Client: How does an antibody grip a patch of helices and loops where acidic and basic side chains lie mixed with hydrophobic ones? My target is bacterial arsenate reductase: MTATHCATIYHNPRCGTSRTTLQALQDAGYAPTIIEYLKTPPTRAELASLIAQAGLSVREAVRAKEALYQELKLDDPQVSDDALLDAMIAHPILINRPFVVTGKGVRLCRPADLVKEIL

My starting binder is this antibody Fv: VH: QVQLVQSGAEVKKPGSSVKVSCKASGGTDDEWVSHWVRQAPGQGLEWMGIIIAIDGTAYYNQRFKGRVTITADESTSTAYMELSSLRSEDTAVYYCARLVLDESTPRWYDVWGQGTLVTVSS VL: DIVMTQTPLSLSVTPGQPASISCRSSQSFLYFRGNKDLHWYLQKPGQSPQLLIYEVSNRDSGVPDRFSGSGSGTDFTLKISRVEAEDVGVYYCMQDGKLTRTFGQGTKLEIK

Co-folded model of the target and the binder:
């Protein structure tokens, strides 16, 4: 592994898209740093930076298929970006996945093929 | 086709504790929340609290004033409710319930366990 | 705290006749997502509660069209156009908040 193949993946091993994205990085010759964000969550500042660099709104970074998303009523359009960030930090399961960082940029790789844009 | 199966009925003495389990089957994953609701004989439904399995965070109805502890074992898809310092008025059927997503519709469903009778008597 | 008040607490109905159950909340739901926070459950004798109507007026899968829900603000109604023997049980309205649930007292429906 060389510094020129540095990558980070915010990984959920129980998520098929996350596993497929990891495999695509490895097939491309990366040895990515794997962050299991459910165990080692990003800070609020790190998450906000990931979202901004990925070119996403905060709402696009929230995983709407979670039961907790429904329980917290996060689908209400009046919920602010700050409230969405706070919810994701309090409950990392709400962070959509996988975020990938390479020397070429940041993507939320959903679908997994988006990783190819930063290889 | 998620099913929730609760532990069996219990008879307890005042001042003791009870722990009721609620296990999901039918292909649930670790990303679930579970509510607990009780029903005293001849009475209505009373919400007790909720557990977020993945991070272990629980929220409680303040009426129980720290006597209830709700936990989860995500690896077995099992929620637990423990009620301490039992009194005769805690005699009730205790239910667990979860929201489950049917991805084909898509819709969220409530799925309820069968209930666990806890009887508190001398 | 939100209090959900149901009326009547008991109904005795001749088969084929209509029934109506009211649910009133102590606070308006418009501040908390409008009408999406109100649901109806049926608990048949010896069974766990089951969802009947979600988000005020939507029937859950398999619920007959003789059941309808309506209302807004603080006042909500469940109607059964023609009561049948299988409709016996206790009906609860439920308001869900962020991570919380509040049930009405229940309305017991019986057949005359």
């Amino acid at each position: 592994m060389t510094a020129t193949h540095c990558a980070t993946i915010y990984h959920n091993p129980r998520c098929g898209t996350s596993r497929t994205t990891l495999q695509a990085l490895q097939d491309a010759g990366y040895a990515p740093t794997i962050i299991e964000y459910l165990k080692t969550p990003p800070t609020r500042a790190e998450l906000a930076s990931l979202i901004a660099q990925a070119g996403l709104s905060v709402r696009e970074a929230v995983r709407a298929k979670e039961a907790l998303y429904q329980e917290l009523k996060l689908d209400d359009p009046q919920v602010s970006d700050d409230a969405l960030l706070d919810a994701m930090i309090a409950h990392p399961i709400l962070i959509n996945r996988p975020f990938v960082v390479t020397g070429k940029g940041v993507r939320l790789c959903r679908p997994a093929d988006l990783v190819k844009e930063i290889l | 086709q998620v099913q929730l199966v609760q532990s069996g009925a219990e008879v307890k003495k005042p001042g003791s504790s009870v722990k009721v389990s609620c296990k999901a089957s039918g292909g649930t994953d670790d990303e679930w929340v579970s509510h607990w609701v009780r029903q005293a004989p001849g009475q209505g439904l009373e919400w007790m609290g909720i557990i977020i399995a993945i991070d272990g965070t629980a929220y409680y109805n303040q009426r129980f004033k720290g006597r209830v502890t709700i936990t989860a074992d995500e690896s077995t898809s099992t929620a637990y409710m423990e009620l301490s310092s039992l009194r005769s008025e805690d005699t009730a059927v205790y239910y667990c319930a979860r929201l489950v997503l049917d991805e084909s519709t898509p819709r969220w469903y409530d799925v309820w366990g069968q209930g666990t009778l806890v009887t508190v008597s001398s | 705290d939100i209090v959900m008040t149901q009326t009547p607490l008991s109904l005795s109905v001749t088969p084929g006749q209509p029934a109506s159950i009211s649910c009133r909340s102590s606070q308006s739901f418009l501040y908390f997502r409008g009408n999406k926070d109100l649901h109806w459950y049926l608990q048949k004798p010896g069974q766990s509660p089951q969802l009947l109507i979600y988000e005020v007026s939507n029937r859950d899968s398999g619920v007959p069209d003789r059941f309808s829900g309506s209302g807004s603000g603080t006042d909500f109604t469940l109607k059964i156009s023609r009561v049948e023997a299988e409709d016996v049980g206790v009906y609860y309205c439920m308001q869900d908040g962020k991570l919380t649930r509040t049930f009405g007292q229940g309305t017991k429906l019986e057949i005359k």

Consultant: It has to cover the hydrophobic parts while giving partners to any charges it takes out of water. Every structure and binding effect here is computed, and none has been tested experimentally. H: and L: mark the binder's heavy and light chains, and target residues have no prefix. Numbering is sequential along each chain.

Client: H:I54 in CDR-H2 rests against I93. What would you anticipate from H:I54M?

Consultant: Essentially no change in predicted binding, so the template, our best design so far, stays. Methionine reaches L38 as well as I93, but the extra reach apparently adds little.

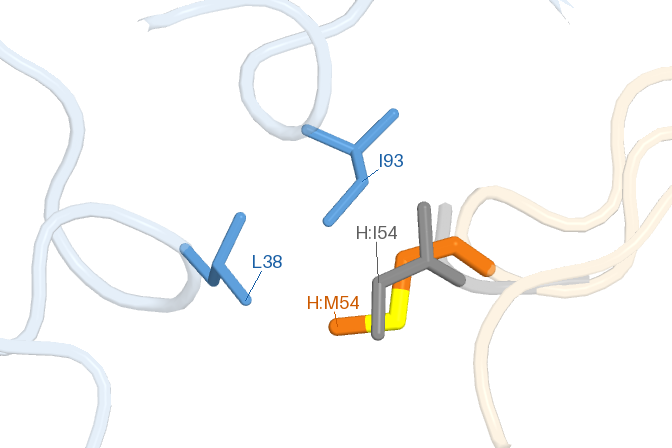
H:I54M beside L38 and I93, with the old side chain gray, the new one orange and target residues blue. In every panel, a dashed line is a polar contact in that particular model; the text counts only contacts that most of the models share.

Client: H:H35 in CDR-H1 lies against E71 and hydrogen-bonds to it. Does the H:H35K mutant bind more tightly than the template?

Consultant: No, predicted binding is weaker. Lysine forms a salt bridge with E71, but probably cannot replace the ring's close fit. L:R33 also loses its salt bridge to D75.

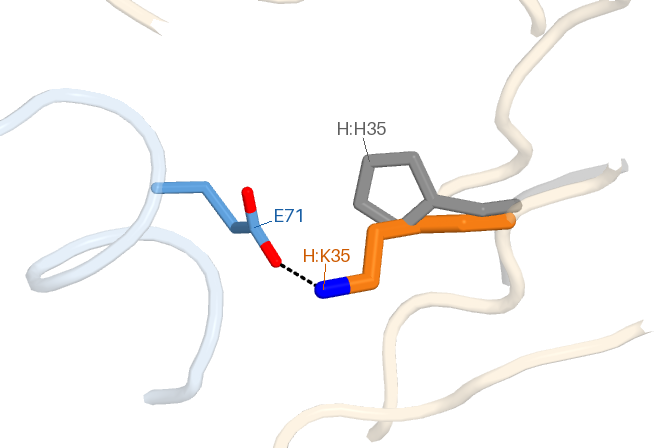
H:H35K with target residue E71.

Client: H:L101 in CDR-H3 touches K65. H:L101R: keep or toss?

Consultant: Toss; modeled binding worsens. Arginine only grazes K65, and L:L99 loses its backbone hydrogen bond to E71. A positive side chain is likely a poor neighbor for that lysine.

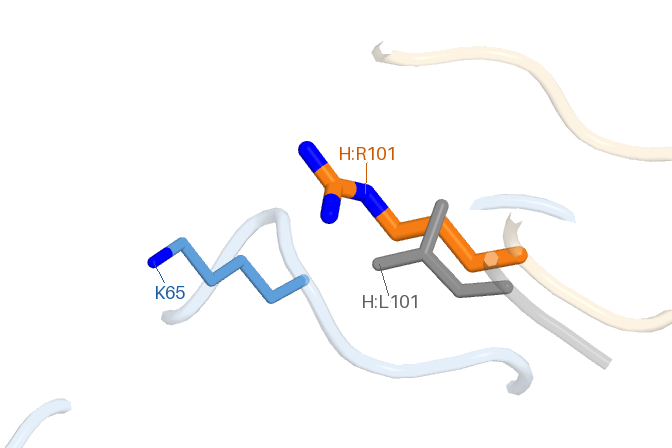
H:L101R with target residue K65.

Client: L:R101 in CDR-L3 forms a salt bridge with E71. Is binding lower or higher after L:R101P?

Consultant: Much lower, by prediction. The mutant cannot be placed reliably on the target, so its contacts are unknown. Proline removes the charge and may also distort the loop.

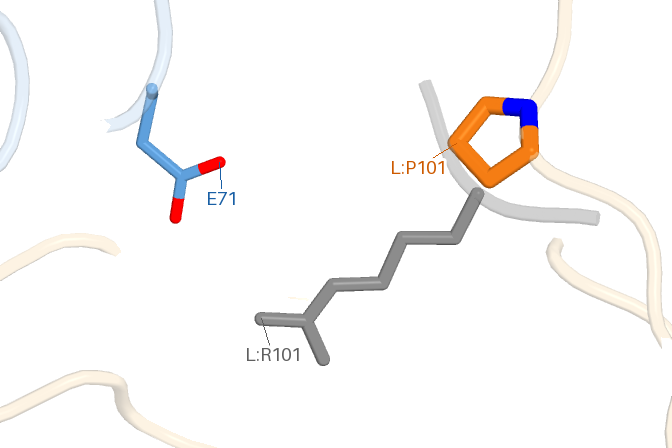
L:R101P laid onto the template's pose, with E71.

Client: L:F32 in CDR-L1 has no stable target contact. Would L:F32S hurt the grip?

Consultant: No, it is predicted to improve it, and this mutant becomes the template. Serine hydrogen-bonds to D76, suggesting that a small hydroxyl suits this acidic loop better than an aromatic ring.

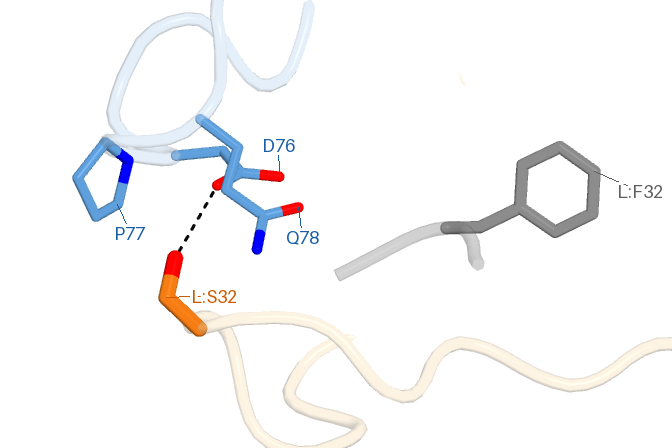
L:F32S near D76, P77 and Q78, with the previous binder laid onto the new pose.

Client: In this template, H:E31 in CDR-H1 pairs with R14 and touches I93. What do you expect from H:E31S?

Consultant: A predicted improvement, so it joins the template. Serine keeps I93 and trades the salt bridge for a hydrogen bond to E66, an acid that glutamate would tend to repel. New packing elsewhere may help too: H:V33 on L68, L:Y31 on K73 and L:S32 on Q78.

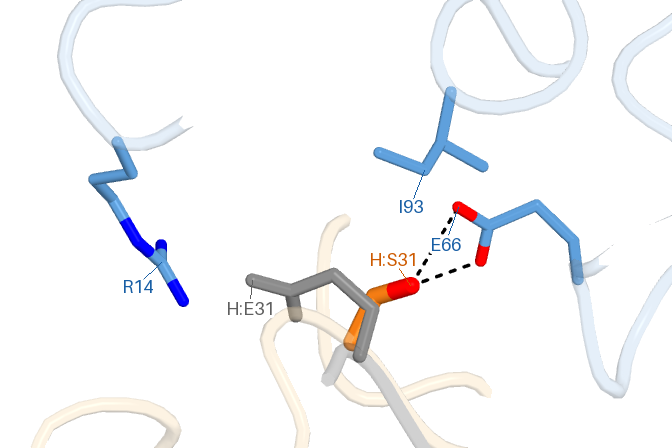
H:E31S among R14, E66 and I93.

Client: L:F29 in CDR-L1 makes no lasting contact with the target. Does L:F29L bind more tightly?

Consultant: No, computed binding is weaker. Leucine makes none either, while contacts elsewhere are both gained and lost. They offer no clear explanation, though the ring may support the loop's shape.

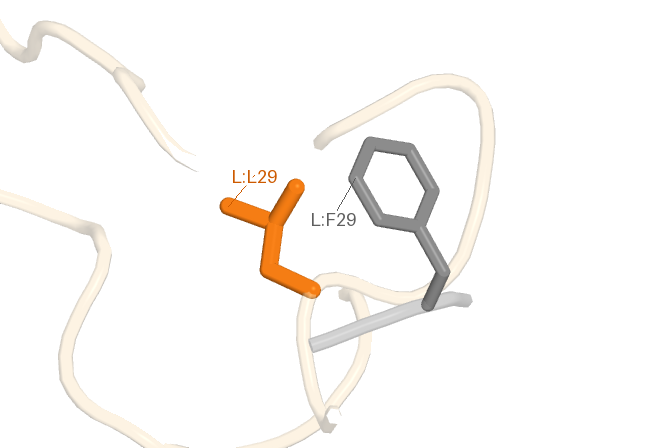
L:F29L, with the template laid onto the mutant's pose and no target residue close enough to draw.

Client: H:V33 in CDR-H1 sits against L68 and E71. Keep or toss H:V33Y?

Consultant: Toss; predicted binding worsens greatly. Tyrosine touches A67 instead, H:I50 loses contact with E71, and the acidic L:D96 ends up near that glutamate. The ring is probably too large for the space.

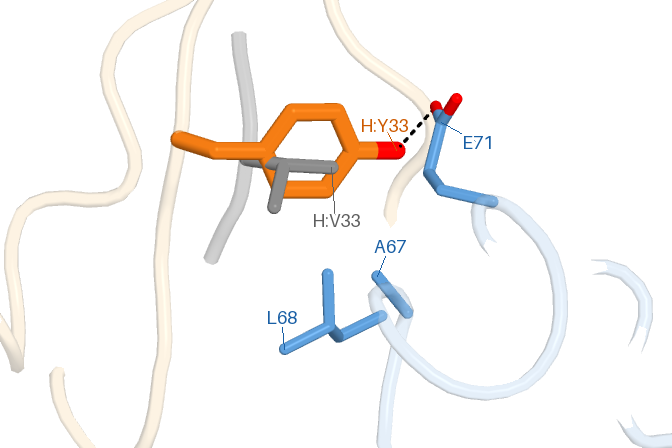
H:V33Y with A67, L68 and E71.

Client: H:D102 in CDR-H3 has no regular partner on the target. Is binding lower or higher after H:D102E?

Consultant: Neither; the prediction is essentially the same. The longer acid finds no partner either, which is presumably why.

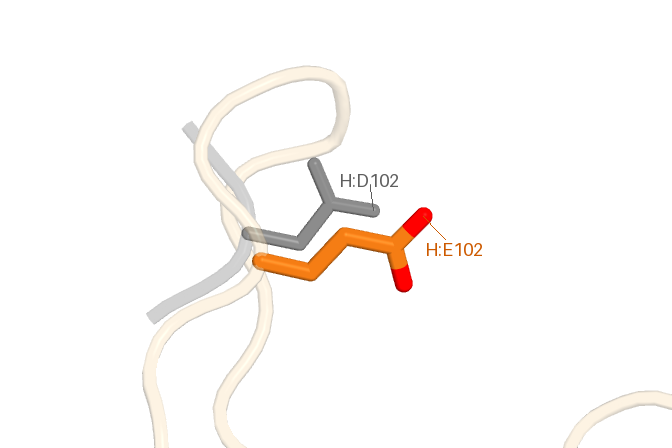
H:D102E, with no target residue close enough to draw.

Client: L:G97 in CDR-L3 just brushes E71 and K73. Would L:G97H loosen the grip?

Consultant: No, binding is expected to hold steady. Histidine makes no persistent contact. The salt bridges from L:R33 to D75 and L:D37 to K73 disappear, hinting that neither is essential.

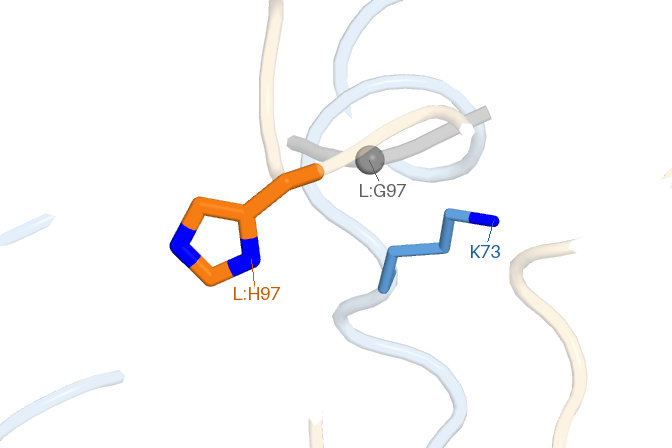
L:G97H with target residue K73.

Client: Back to H:I54 and its contact with I93. What would you anticipate from H:I54L?

Consultant: Essentially no predicted change. Like methionine, leucine touches both L38 and I93, so this position seems to accept several hydrophobic shapes.

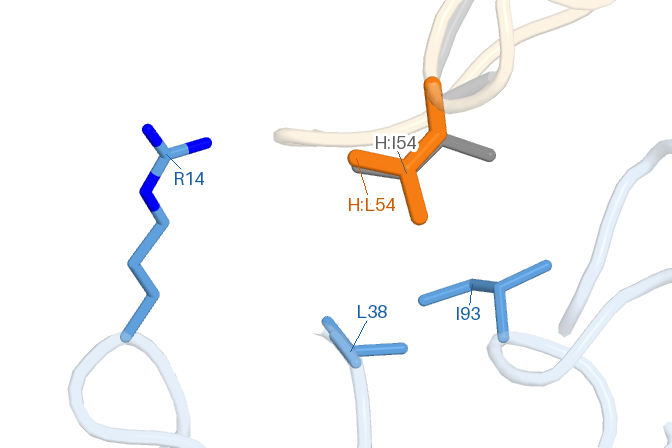
H:I54L with R14, L38 and I93.

Client: H:S31 hydrogen-bonds to E66 and touches I93. Does H:S31R bind more tightly than the template?

Consultant: No, modeled binding is far weaker. Arginine lies against E66 but loses the hydrogen bond and I93, and brings its charge close to R63. Since serine also beats glutamate, this spot between opposite charges seems to prefer something small and neutral.

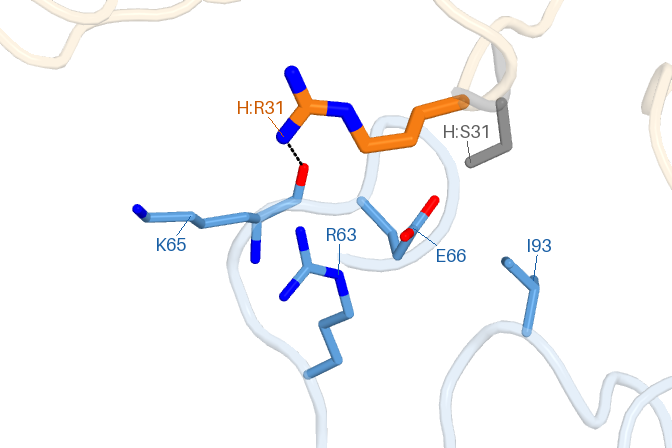
H:S31R among R63, K65, E66 and I93.

Client: H:W108 in CDR-H3 spans K65, E66, A67 and Q70. H:W108V: keep or toss?

Consultant: Toss; predicted binding falls sharply. Valine reaches only A67 and Q70. It likely takes a broad surface such as the indole ring to cover this stretch.

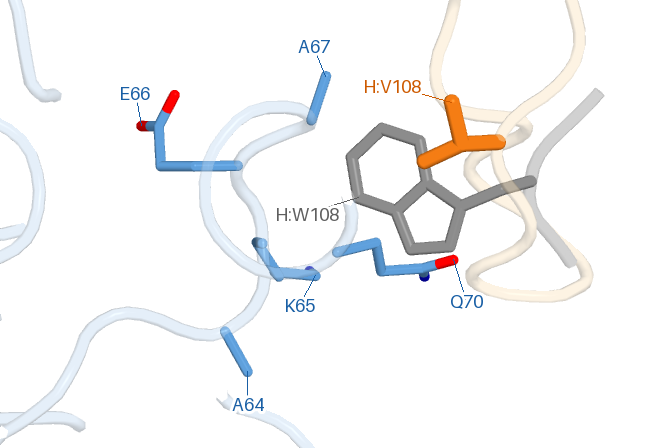
H:W108V with A64, K65, E66, A67 and Q70.

Client: L:L99 in CDR-L3 nestles against E71 and L72, with a backbone-to-backbone hydrogen bond to E71. Is binding lower or higher after L:L99I?

Consultant: Lower, by prediction. Isoleucine retains only L72, and CDR-L1 loses its polar links to D75 and D76. Branching next to the backbone may push the loop away from E71.

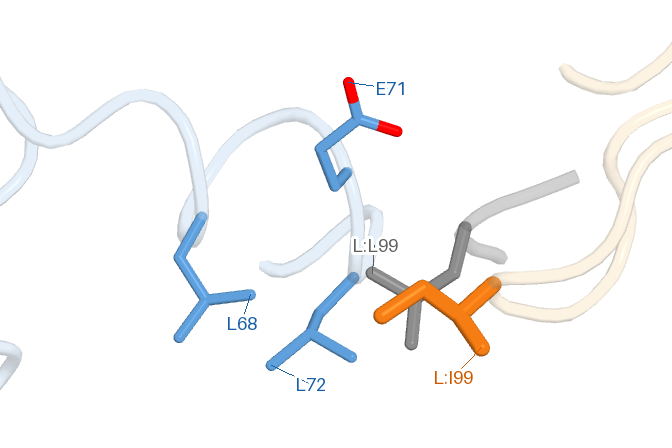
L:L99I with L68, E71 and L72.

Client: H:D30 in CDR-H1 now only skims R14 and R97. Would H:D30Q hurt the grip?

Consultant: No, computed binding holds steady. Glutamine has no consistent contact, so the acid was probably contributing little in this template.

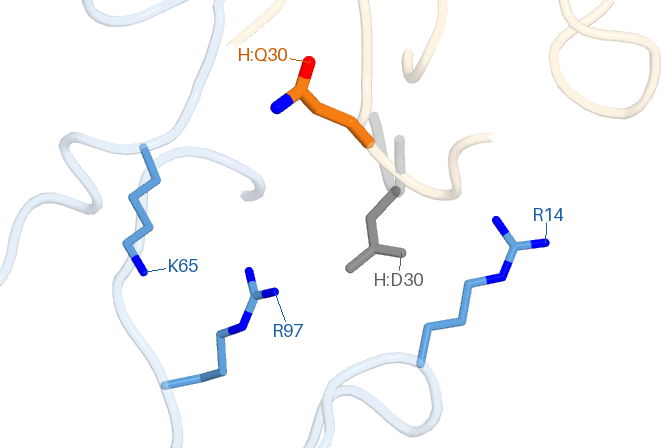
H:D30Q with R14, K65 and R97.

Client: H:D55 in CDR-H2 hydrogen-bonds to the target's H91. What do you expect from H:D55E?

Consultant: An improvement in predicted binding, so it enters the template. Glutamate keeps the hydrogen bond and also rests against the histidine. The extra methylene plausibly improves the fit, even though L:D37 loses its salt bridge to K73.

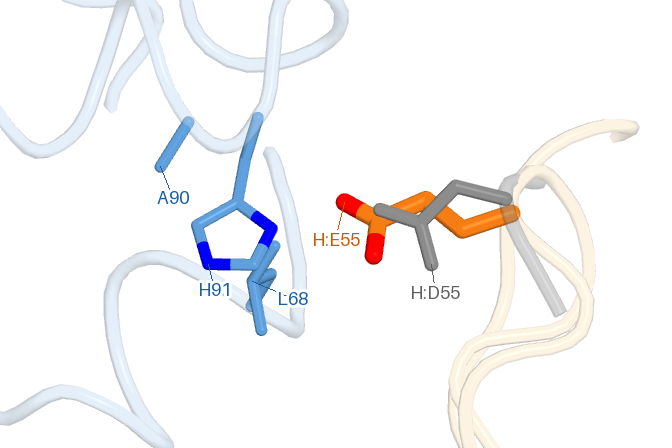
H:D55E with target residues L68, A90 and H91.

Client: L:Y31 in CDR-L1 leans on K73 and D76. Does L:Y31F bind more tightly?

Consultant: No, predicted binding is essentially unchanged, and the template stays. Phenylalanine loses those contacts, but the bridge from L:D37 to K73 returns, perhaps compensating.

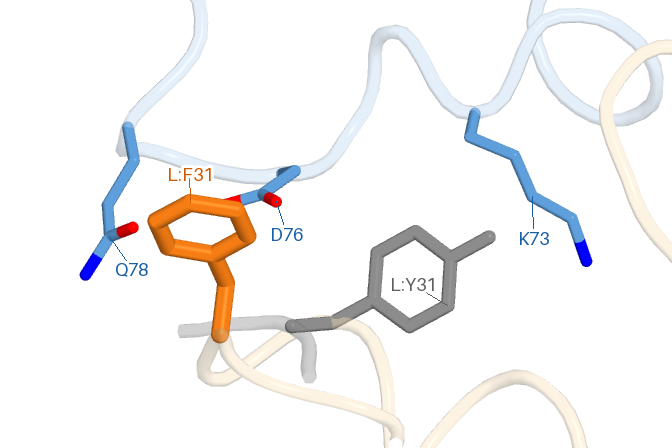
L:Y31F with K73, D76 and Q78.

Client: Which design comes out best overall?

Consultant: L:F32S+H:E31S+H:D55E. It is predicted to bind far better than the start, with a confidently modeled interface. Its sequence is: VH: QVQLVQSGAEVKKPGSSVKVSCKASGGTDDSWVSHWVRQAPGQGLEWMGIIIAIEGTAYYNQRFKGRVTITADESTSTAYMELSSLRSEDTAVYYCARLVLDESTPRWYDVWGQGTLVTVSS VL: DIVMTQTPLSLSVTPGQPASISCRSSQSFLYSRGNKDLHWYLQKPGQSPQLLIYEVSNRDSGVPDRFSGSGSGTDFTLKISRVEAEDVGVYYCMQDGKLTRTFGQGTKLEIK

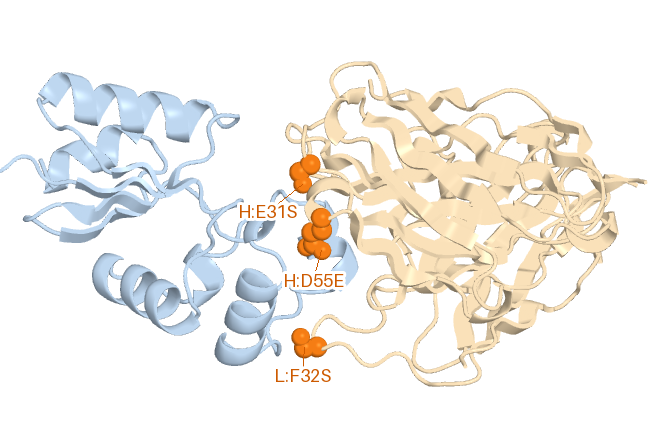
The whole final complex, with the target pale blue, the binder pale orange and side chains that differ from the start as orange spheres.

Client: So what does this target want from a binder?

Consultant: The predictions favor a close fit around E71: a hydrogen-bonding ring at H:H35, a compact hydrophobe at H:V33, and leucine at L:L99 with its backbone bond intact. H:I50 and H:L99 also line that site, though neither is varied here. Nearby, they favor a broad aromatic at H:W108 and an uncharged hydrophobe at H:L101 against K65. L:R101 and L:F29 are worth retaining, although neither shows a steady target contact in the final model.

Around that core, they favor hydrogen-bonding groups of suitable length: serine at H:31 for E66, serine at L:32 for D76, and glutamate at H:55 for the target's H91. H:54 accepts isoleucine, leucine or methionine against I93.

They disfavor bulk at H:33, a small side chain at H:108, beta branching at L:99 and proline at L:101. Avoid adding positive charge merely because an acid is near: arginine at H:31 and lysine at H:35 both weaken predicted binding, as does arginine at H:101 beside K65.